Scientist: One lysine catches my eye on this target, UPF0235 protein KDD68_10000 from a Bdellovibrionales bacterium. It sits in a loop, facing a nanobody with a strikingly acidic third binding loop. These are the sequences, each numbered straight along its chain.
Target: MSLKKSYLNFVKGELRLSLYVQPNASKTSFAGEFDGALKLKVHAPPVEGKANEEIIRFLAKYLGIPKSRITIDKGSASRKKLVVIGGDGLEGIAGKLQLY
Starting nanobody: QVQLQESGGGLVQAGGSLTLSCAVSGLRASYVDMGWFRQAPGKEREFVAAIIAIDGSTYYTDSVKGRFTISRDNAKNTVFLQMNSLKPEDTAVYYCAARPPILDDSGSDEEDYKYWGQGTQVTVSS

This is the structural model for those sequences.
Amino acid sequence: MSLKKSYLNFVKGELRLSLYVQPNASKTSFAGEFDGALKLKVHAPPVEGKANEEIIRFLAKYLGIPKSRITIDKGSASRKKLVVIGGDGLEGIAGKLQLY
Amino acid sequence: QVQLQESGGGLVQAGGSLTLSCAVSGLRASYVDMGWFRQAPGKEREFVAAIIAIDGSTYYTDSVKGRFTISRDNAKNTVFLQMNSLKPEDTAVYYCAARPPILDDSGSDEEDYKYWGQGTQVTVSS
């Protein structure tokens, strides 16, 4: 299996990414692993819609894919979020997410 | 284990050209923001150039703009700094550095960089 990180899983044609989100950051950036999740500092206020918009914008740009391929699963105001990525090229995408 | 190794430094006459290489291991160079910094004797290390993972944008400090070009060869997992029209003021130890991708940022803040090479000396004689 090519996945070496606990925060990534392939499930029936989709890539699932577990994030721990830290809002109110000065810059949006990956920040290592925390509690089995990939930590993401987010330049957005801790308002769920605002943070989710920034997360999707960052991931879409970083991975080079349309925002429509990225879904944040429900977890109301939780800092732990599950991101689901669909479509083609998921192994390449997973490779980009295993840097940290 | 992430490692960055610079090469290609040396002695060159003013007006000449030199290409620096940064071999990257332990991660894919295209997946991170890569930067070049330099430190002249007795001076603080300063930003030279960056190539941004997210969109491939490049940024340069003003004194090198138009003369230096940062690029990346994904097949070789190597980042380059092409230095043309060299001046004695370009004399420094040049460092390759890598940081996690940062959205909407030019890569100029040294404090953001987690991984550093050992440096390669560039000396420009008049």
What surrounds that lysine?

Colleague: It is target Lys27, and the nanobody's Asp105, Asp109 and Asp112, all in CDR3, form salt bridges with it. The binder's Arg99 also lies close, like charge near like charge. Beside this patch, binder Asp104 pairs with target Arg57. Greasier contacts come from Leu103 and Ile54 against target Phe58, and from Tyr31, in CDR1, against Gly95, Lys96 and Leu99. Every structure and every outcome we discuss is a model's prediction; nothing here has been measured.

Scientist: Start in CDR3, with p.Pro100Leu/p.Pro101Val/p.Leu103Ser. How does this trial fare?

Colleague: It scores below the parent, which stays as it is. Leu100 trades the proline's contact with target Tyr100 for Phe30, Ala31 and Leu99. Val101 keeps Phe30 and Tyr62 and adds Phe58. Ser103 still bonds to Thr28, but no longer packs against Arg57, and Asp109 loses its salt bridge with Lys27. A likely factor is that serine is smaller and more polar than leucine, though the three substitutions can't be separated.

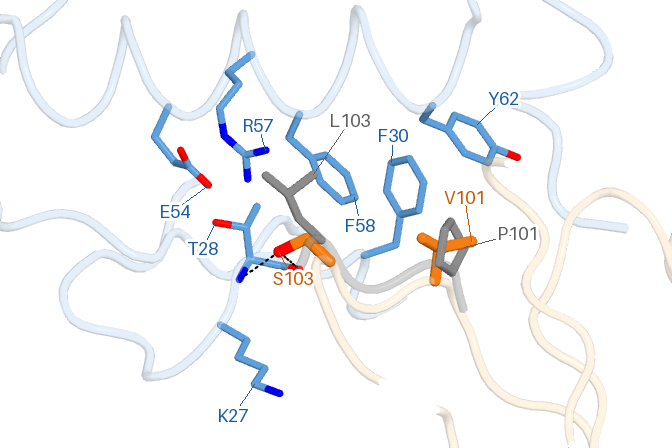
Close-up of p.Pro101Val and p.Leu103Ser, with the old side chains gray, the new ones orange, and target residues including Thr28, Phe30, Arg57 and Phe58 blue. Only one of the repeated predictions is pictured each time, with dashes for its possible hydrogen bonds; the text counts only contacts that most of the models share.

Scientist: Now p.Ile54Phe/p.Pro100Glu/p.Ile102Gly, one substitution in CDR2 and two in CDR3?

Colleague: Predicted to be strongly damaging, so the parent is kept. Ile54 packs on target Phe58, Lys61 and Tyr62, Pro100 on Tyr100, and Ile102 on Lys27 and Ser29. For the variant, the model offers no placement it trusts, so there are no new contacts to compare. Glycine has no side chain to replace isoleucine's packing, which may contribute.

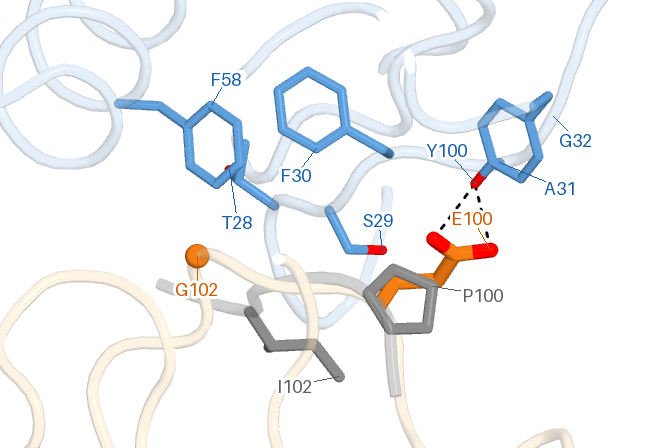
Close-up of p.Pro100Glu and p.Ile102Gly, with target residues including Ser29, Phe30 and Tyr100.

Scientist: What about one substitution in each loop, p.Tyr31Trp/p.Ile54Ala/p.Asp112Lys?

Colleague: Predicted affinity is far lower, and the parent is unchanged. In the parent, Tyr31 also makes a backbone hydrogen bond to target Tyr62, while Asp112 is bridged to Lys27. Again the variant has no dependable pose. Placing a lysine where an aspartate faced target Lys27 swaps attraction for repulsion, a plausible part of the loss.

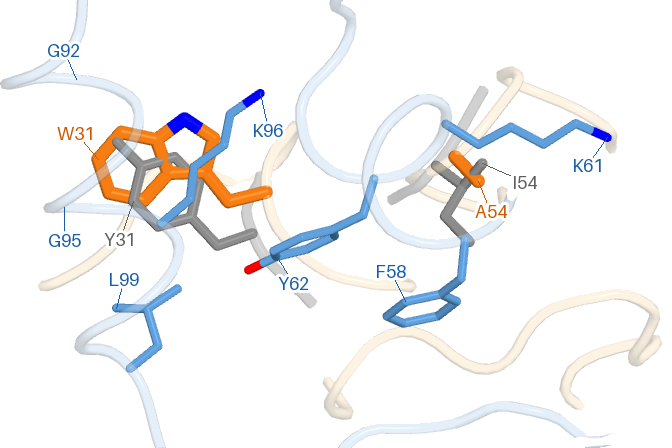
Close-up of p.Tyr31Trp and p.Ile54Ala, with target residues including Phe58, Tyr62, Gly95 and Lys96.

Scientist: Staying in CDR1, p.Leu27Thr/p.Tyr31Asp?

Colleague: This one is predicted to be harmful, and the parent stands. Residue 27 only grazes target Leu99 either way. Asp31 keeps contact with Leu99 but gives up Gly95 and Lys96, and its backbone bonds to Tyr100 instead of Tyr62. Pro101 also loses Phe30. Probably the small, charged aspartate can't replace tyrosine's broad packing.

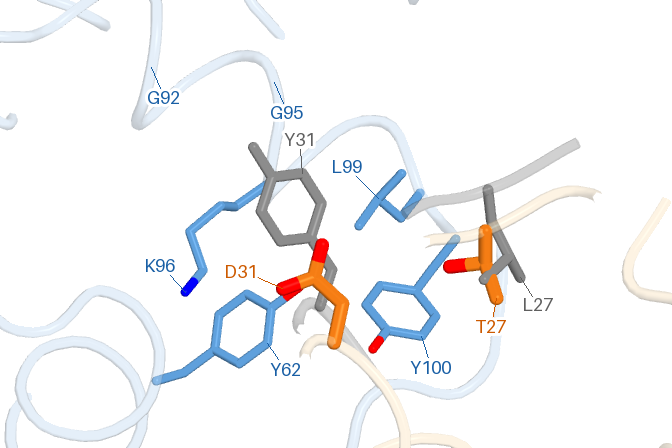
Close-up of p.Leu27Thr and p.Tyr31Asp, with target residues including Tyr62, Gly95, Lys96 and Tyr100.

Scientist: And aromatic residues at two contact positions, p.Tyr31Trp/p.Leu103Tyr?

Colleague: It scores far below the parent, which is retained. Leu103 shares a backbone-to-backbone hydrogen bond with target Thr28 and packs on Thr28, Arg57 and Phe58. No reliable arrangement emerges for the double variant. One possibility is that tyrosine is too bulky for leucine's place, but this pair alone can't show which substitution matters.

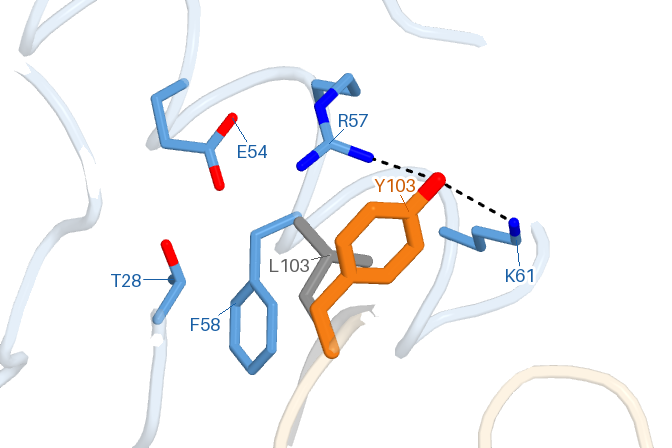
Close-up of p.Leu103Tyr, with target residues including Thr28, Arg57 and Phe58.

Scientist: Then p.Ile102Tyr/p.Asp104Gln, both in CDR3?

Colleague: Strongly harmful, by prediction; the parent remains. Ile102 had packed on target Lys27 and Ser29, and Asp104 had bridged to Arg57. The new pose is too uncertain to read. Glutamine is neutral, so it can't form that salt bridge, which may explain some of the drop.

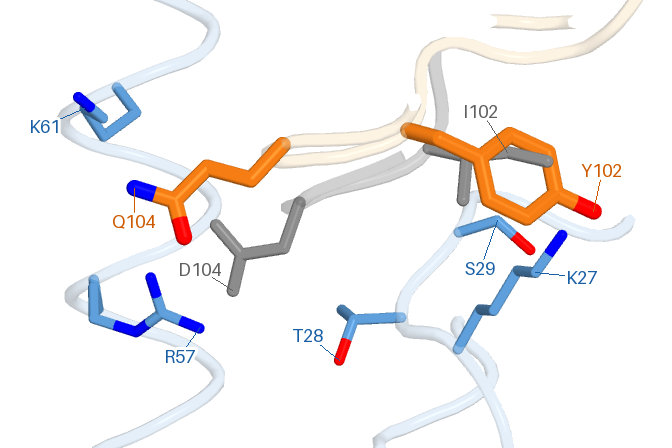
Close-up of p.Ile102Tyr and p.Asp104Gln, with target residues including Lys27, Ser29 and Arg57.

Scientist: Next, p.Leu103Tyr/p.Asp112Phe?

Colleague: Predicted affinity falls a long way, and the parent carries on. Leu103's contacts with Thr28, Arg57 and Phe58 and Asp112's bridge to Lys27 are what the parent has at stake. The variant's own placement can't be trusted. Phenylalanine has no charge to offer target Lys27, a reasonable partial explanation.

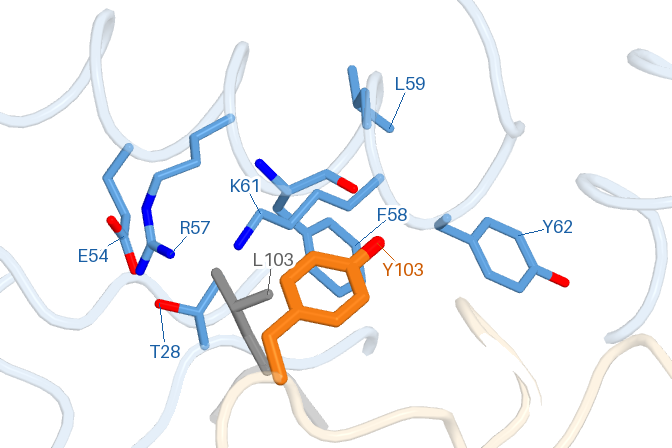
Close-up of p.Leu103Tyr, with the variant laid onto the earlier design's pose and target residues including Thr28, Arg57 and Phe58.

Scientist: Here is a milder-looking pair, p.Tyr31Trp/p.Ile54Val.

Colleague: It is predicted to be damaging, so the parent doesn't change. This time the pose is readable. Trp31 still packs on target Gly95, Lys96 and Leu99, but its backbone bonds to Tyr100 rather than Tyr62. Val54 keeps Lys61 and Tyr62 yet loses Phe58, as might follow from its shorter side chain. Elsewhere, Leu103 loses its hydrogen bond and packing with Thr28, and Pro101 loses Phe30.

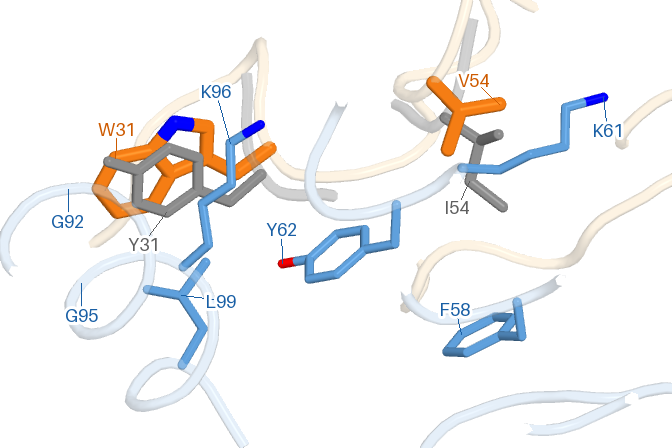
Close-up of p.Tyr31Trp and p.Ile54Val, with target residues including Phe58, Tyr62, Gly95 and Lys96.

Scientist: Suppose leucine goes into both CDR1 and CDR2, as p.Tyr31Leu/p.Ile52Leu?

Colleague: Predicted to be advantageous: it scores above the parent and becomes the new parent. Leu31 keeps the backbone hydrogen bond to target Tyr62 but packs only on Lys96, without Gly95 or Leu99. Residue 52 has no steady contact with the target before or after. Pro101 gains Leu99. These contacts don't clearly explain the improvement, and the two substitutions aren't separated.

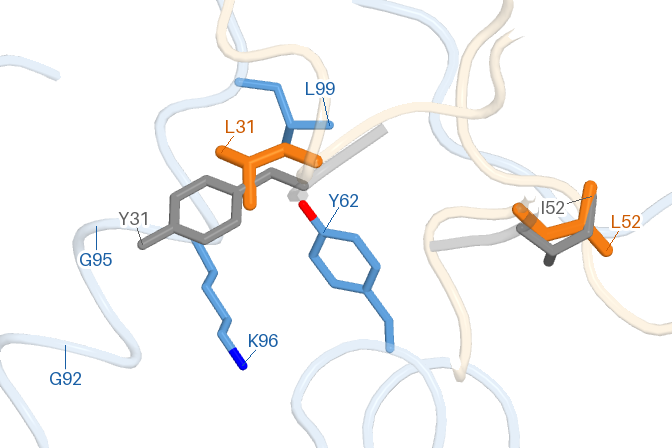
Close-up of p.Tyr31Leu and p.Ile52Leu, with target residues including Tyr62, Gly95, Lys96 and Leu99.

Scientist: On that new parent, p.Arg28Tyr/p.Pro100Lys/p.Leu103Tyr?

Colleague: Far lower predicted affinity, and the parent with Leu31 and Leu52 is kept. In it, Arg28 merely brushes target Gly95, Pro100 packs on Phe30, and Leu103 now reaches Lys61 as well as Thr28, Arg57 and Phe58. The variant gives no credible pose. Tyrosine's size at 103 is again a candidate cause, since each trial carrying it, with different companions, drops sharply.

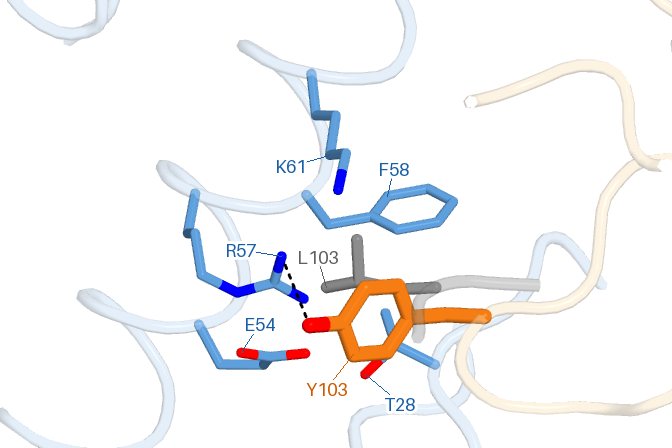
Close-up of p.Leu103Tyr, with target residues including Thr28, Arg57, Phe58 and Lys61.

Scientist: And p.Ile54Asn/p.Leu103Val/p.Asp104Gln?

Colleague: The prediction is heavily damaging; the parent stays put. It has Ile54 on target Lys61 and Tyr62, Leu103 on Thr28, Arg57, Phe58 and Lys61, and Asp104 bridged to Arg57. What replaces those contacts is unclear, because the model isn't confident of the pose. Losing the negative charge opposite Arg57 is a likely contributor, alongside polar asparagine in a greasy spot.

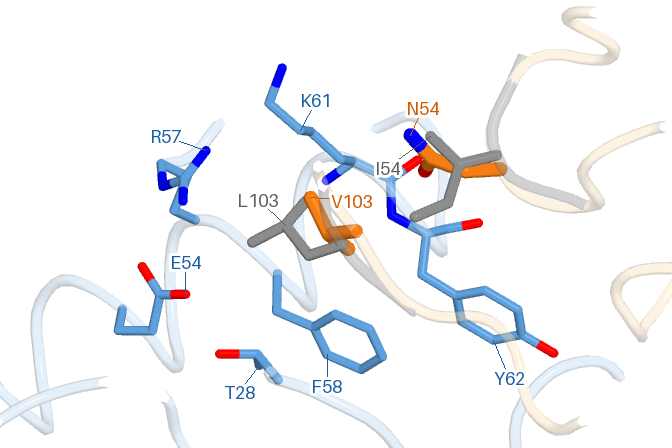
Close-up of p.Ile54Asn and p.Leu103Val, with the variant laid onto the earlier design's pose and target residues including Thr28, Arg57, Phe58 and Tyr62.

Scientist: What does more acid do, in p.Arg28Tyr/p.Pro100Glu/p.Asp112Glu?

Colleague: It scores below the parent, so nothing is carried forward. Yet the contacts look healthy. Glu100 still packs on target Phe30 and adds a hydrogen bond to Tyr100, Glu112 keeps the packing and salt bridge with Lys27, and binder Leu27 gains Tyr100. Tyr28 makes only slight contact, now with Leu99. Nothing in this list accounts for the lower score.

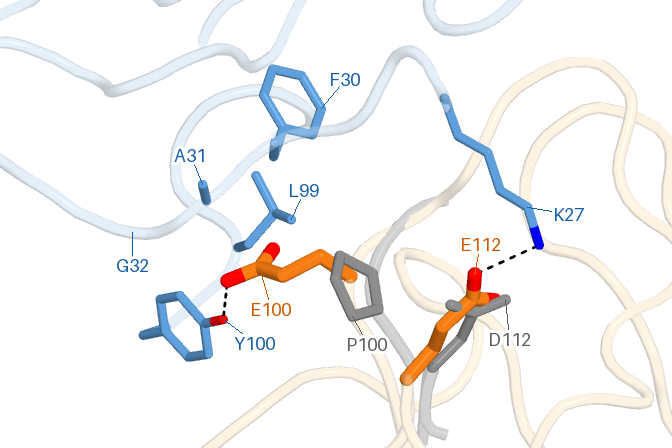
Close-up of p.Pro100Glu and p.Asp112Glu, with target residues including Lys27, Phe30 and Tyr100.

Scientist: Then p.Arg28Thr/p.Asp104Gly?

Colleague: Predicted to be severely harmful, leaving the parent in place. Thr28 has little to do with the target, as Arg28 did. Gly104 has no steady contact, so the salt bridge with target Arg57 is gone. Leu31 also loses its bond to Tyr62, and Leu103 its hydrogen bond and packing with Thr28. The missing charge at 104 is the most natural suspect.

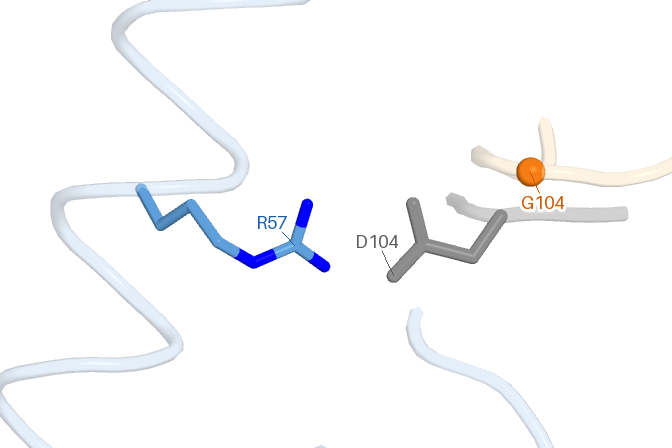
Close-up of p.Asp104Gly, with target residue Arg57.

Scientist: Now p.Leu31Tyr/p.Asp55Gly/p.Gly56Ser, which returns tyrosine to CDR1 and alters two CDR2 positions.

Colleague: Predicted to be helpful, and it takes over as the parent. Tyr31 keeps the backbone bond to target Tyr62 and packs on Gly95 as well as Lys96, plausibly because its aromatic side chain is larger than leucine's. Residues 55 and 56 touch nothing steadily, before or after. Ala53 gains Tyr62 and Tyr115 gains Tyr100, while Pro101 loses Leu99. How the credit divides is unknown.

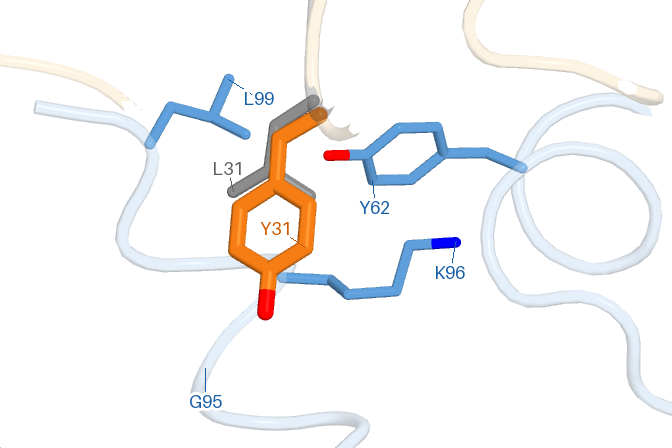
Close-up of p.Leu31Tyr, with target residues Tyr62, Gly95, Lys96 and Leu99.

Scientist: With tyrosine back, p.Tyr31Gln/p.Asp105Gln?

Colleague: Much lower predicted affinity; the parent holds. Gln31's side chain hydrogen-bonds to the backbone of target Gly95, Lys96 and Gln98, but the packing there and the backbone bond to Tyr62 disappear. Gln105 still packs on Lys27 without the salt bridge, as expected of a neutral residue. Ala53 loses Tyr62 and Ile102 loses Ser29. Even the easing of Arg99's closeness to Lys27 doesn't rescue the score.

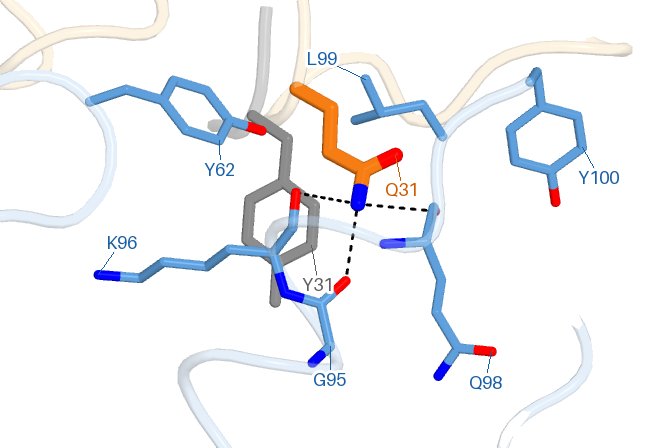
Close-up of p.Tyr31Gln, with target residues including Tyr62, Gly95, Lys96 and Gln98.

Scientist: How about hydrophobic substitutions across all three loops, p.Gly26Leu/p.Ile54Val/p.Pro101Ile?

Colleague: This trial scores far below the parent, which survives. Leu26 touches target Tyr100 as lightly as glycine did. Val54 drops Phe58 and hardly meets Lys61 or Tyr62, consistent with its smaller size. Ile101 exchanges Phe30 for Phe58 while holding Tyr62. Tyr31's bond to Tyr62, Ala53's packing there and Ile102's contact with Ser29 are also lost.

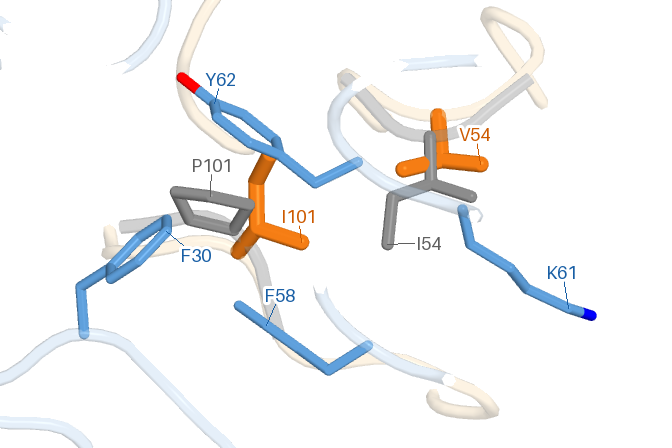
Close-up of p.Ile54Val and p.Pro101Ile, with target residues Phe30, Phe58, Lys61 and Tyr62.

Scientist: And the conservative p.Ile102Leu/p.Leu103Met?

Colleague: Predicted to be harmful, though not drastically; the parent is untouched. Leu102 still packs on target Lys27 and Ser29, and Met103 on Thr28, Arg57, Phe58 and Lys61. What goes is residue 103's backbone bond with Thr28, plus Ala53's packing on Tyr62 and Asp105's on Lys27. Similar greasy side chains seem to preserve local packing, but not the whole arrangement.

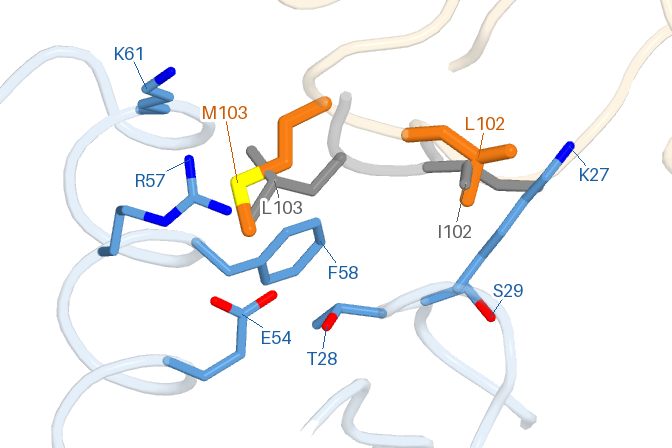
Close-up of p.Ile102Leu and p.Leu103Met, with target residues including Lys27, Thr28, Arg57 and Phe58.

Scientist: Try polar residues in p.Tyr31Gln/p.Ile102Asn?

Colleague: Strongly damaging in the prediction, and the parent persists. Tyr31's packing on target Gly95 and Lys96 and Ile102's on Lys27 and Ser29 are both put at risk, and the model finds no pose worth trusting. Swapping two packing side chains for polar amides plausibly weakens the greasy contact.

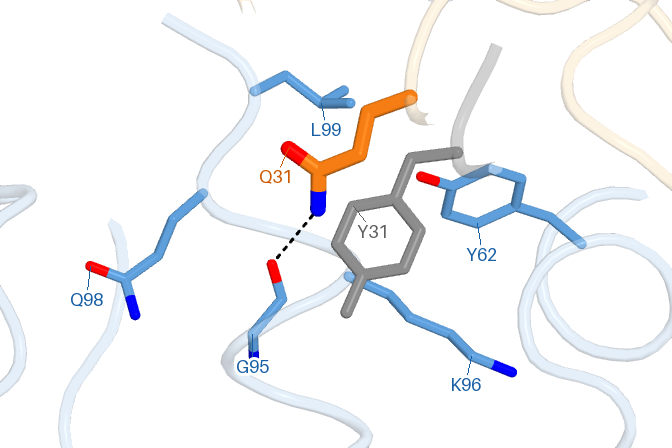
Close-up of p.Tyr31Gln, with target residues including Tyr62, Gly95 and Lys96.

Scientist: And p.Tyr31Thr/p.Asp112Glu?

Colleague: Predicted affinity is lower, so the parent remains. Thr31 only skims target Tyr62, Lys96 and Leu99, and the backbone bond to Tyr62 is lost, fitting a side chain too small to fill tyrosine's place. Glu112 retains its packing and bridge to Lys27, but Asp109 loses its own bridge.

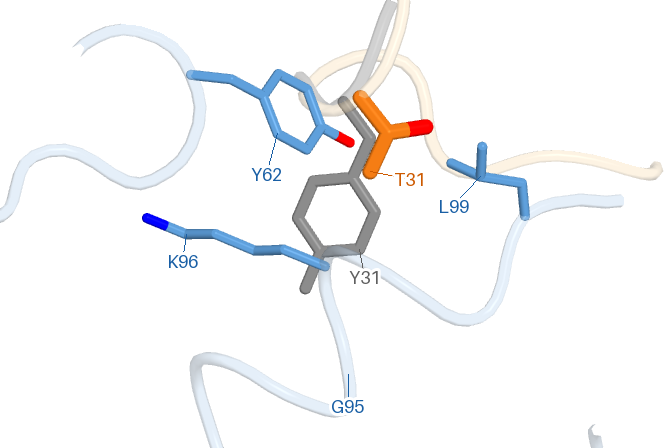
Close-up of p.Tyr31Thr, with target residues Tyr62, Gly95, Lys96 and Leu99.

Scientist: So which design finishes on top?

Colleague: The parent that arose from p.Leu31Tyr/p.Asp55Gly/p.Gly56Ser. It scores far above the start and differs from it only by Leu52, Gly55 and Ser56.
Best design: QVQLQESGGGLVQAGGSLTLSCAVSGLRASYVDMGWFRQAPGKEREFVAAILAIGSSTYYTDSVKGRFTISRDNAKNTVFLQMNSLKPEDTAVYYCAARPPILDDSGSDEEDYKYWGQGTQVTVSS

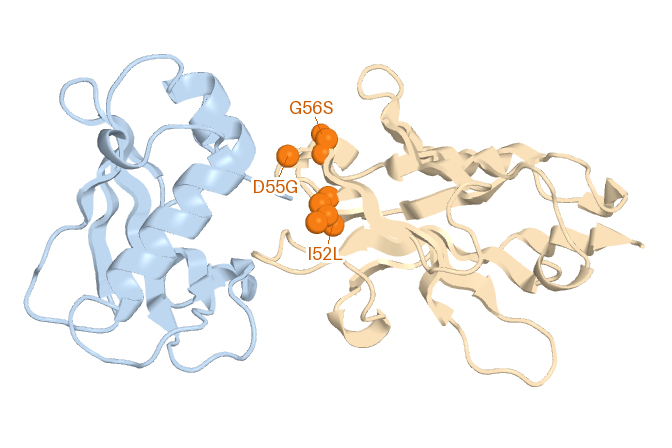
The whole final complex, with the target pale blue, the binder pale orange, and the side chains that differ from the start as orange spheres.

Scientist: What, then, does this target want from a binder?

Colleague: The predictions favor acid around target Lys27 and Arg57. Keep Asp104 for Arg57: glutamine and glycine there appear only in sharp losses. Keep Asp105 and Asp112 for Lys27, along with Asp109, which was never substituted. Glutamate at 112 holds the bridge, but neither trial with it improves; avoid lysine or phenylalanine there.

At 31, tyrosine looks best and leucine workable. Tryptophan, aspartate, glutamine and threonine all sit in losing trials, and wherever their pose is readable, the backbone bond to Tyr62 is missing. Positions 54, 102 and 103 call for greasy side chains of the right size, with isoleucine, isoleucine and leucine favored. Even close relatives such as valine at 54 or methionine at 103 come with losses, and tyrosine at 103 is best avoided. Prolines at 100 and 101 also look worth keeping.

Scientist: And the three positions that changed?

Colleague: None steadily touches the target, so their benefit may be indirect, perhaps through loop shape. Every trial combined substitutions, so each of these lessons is a lead to test singly, not a settled rule.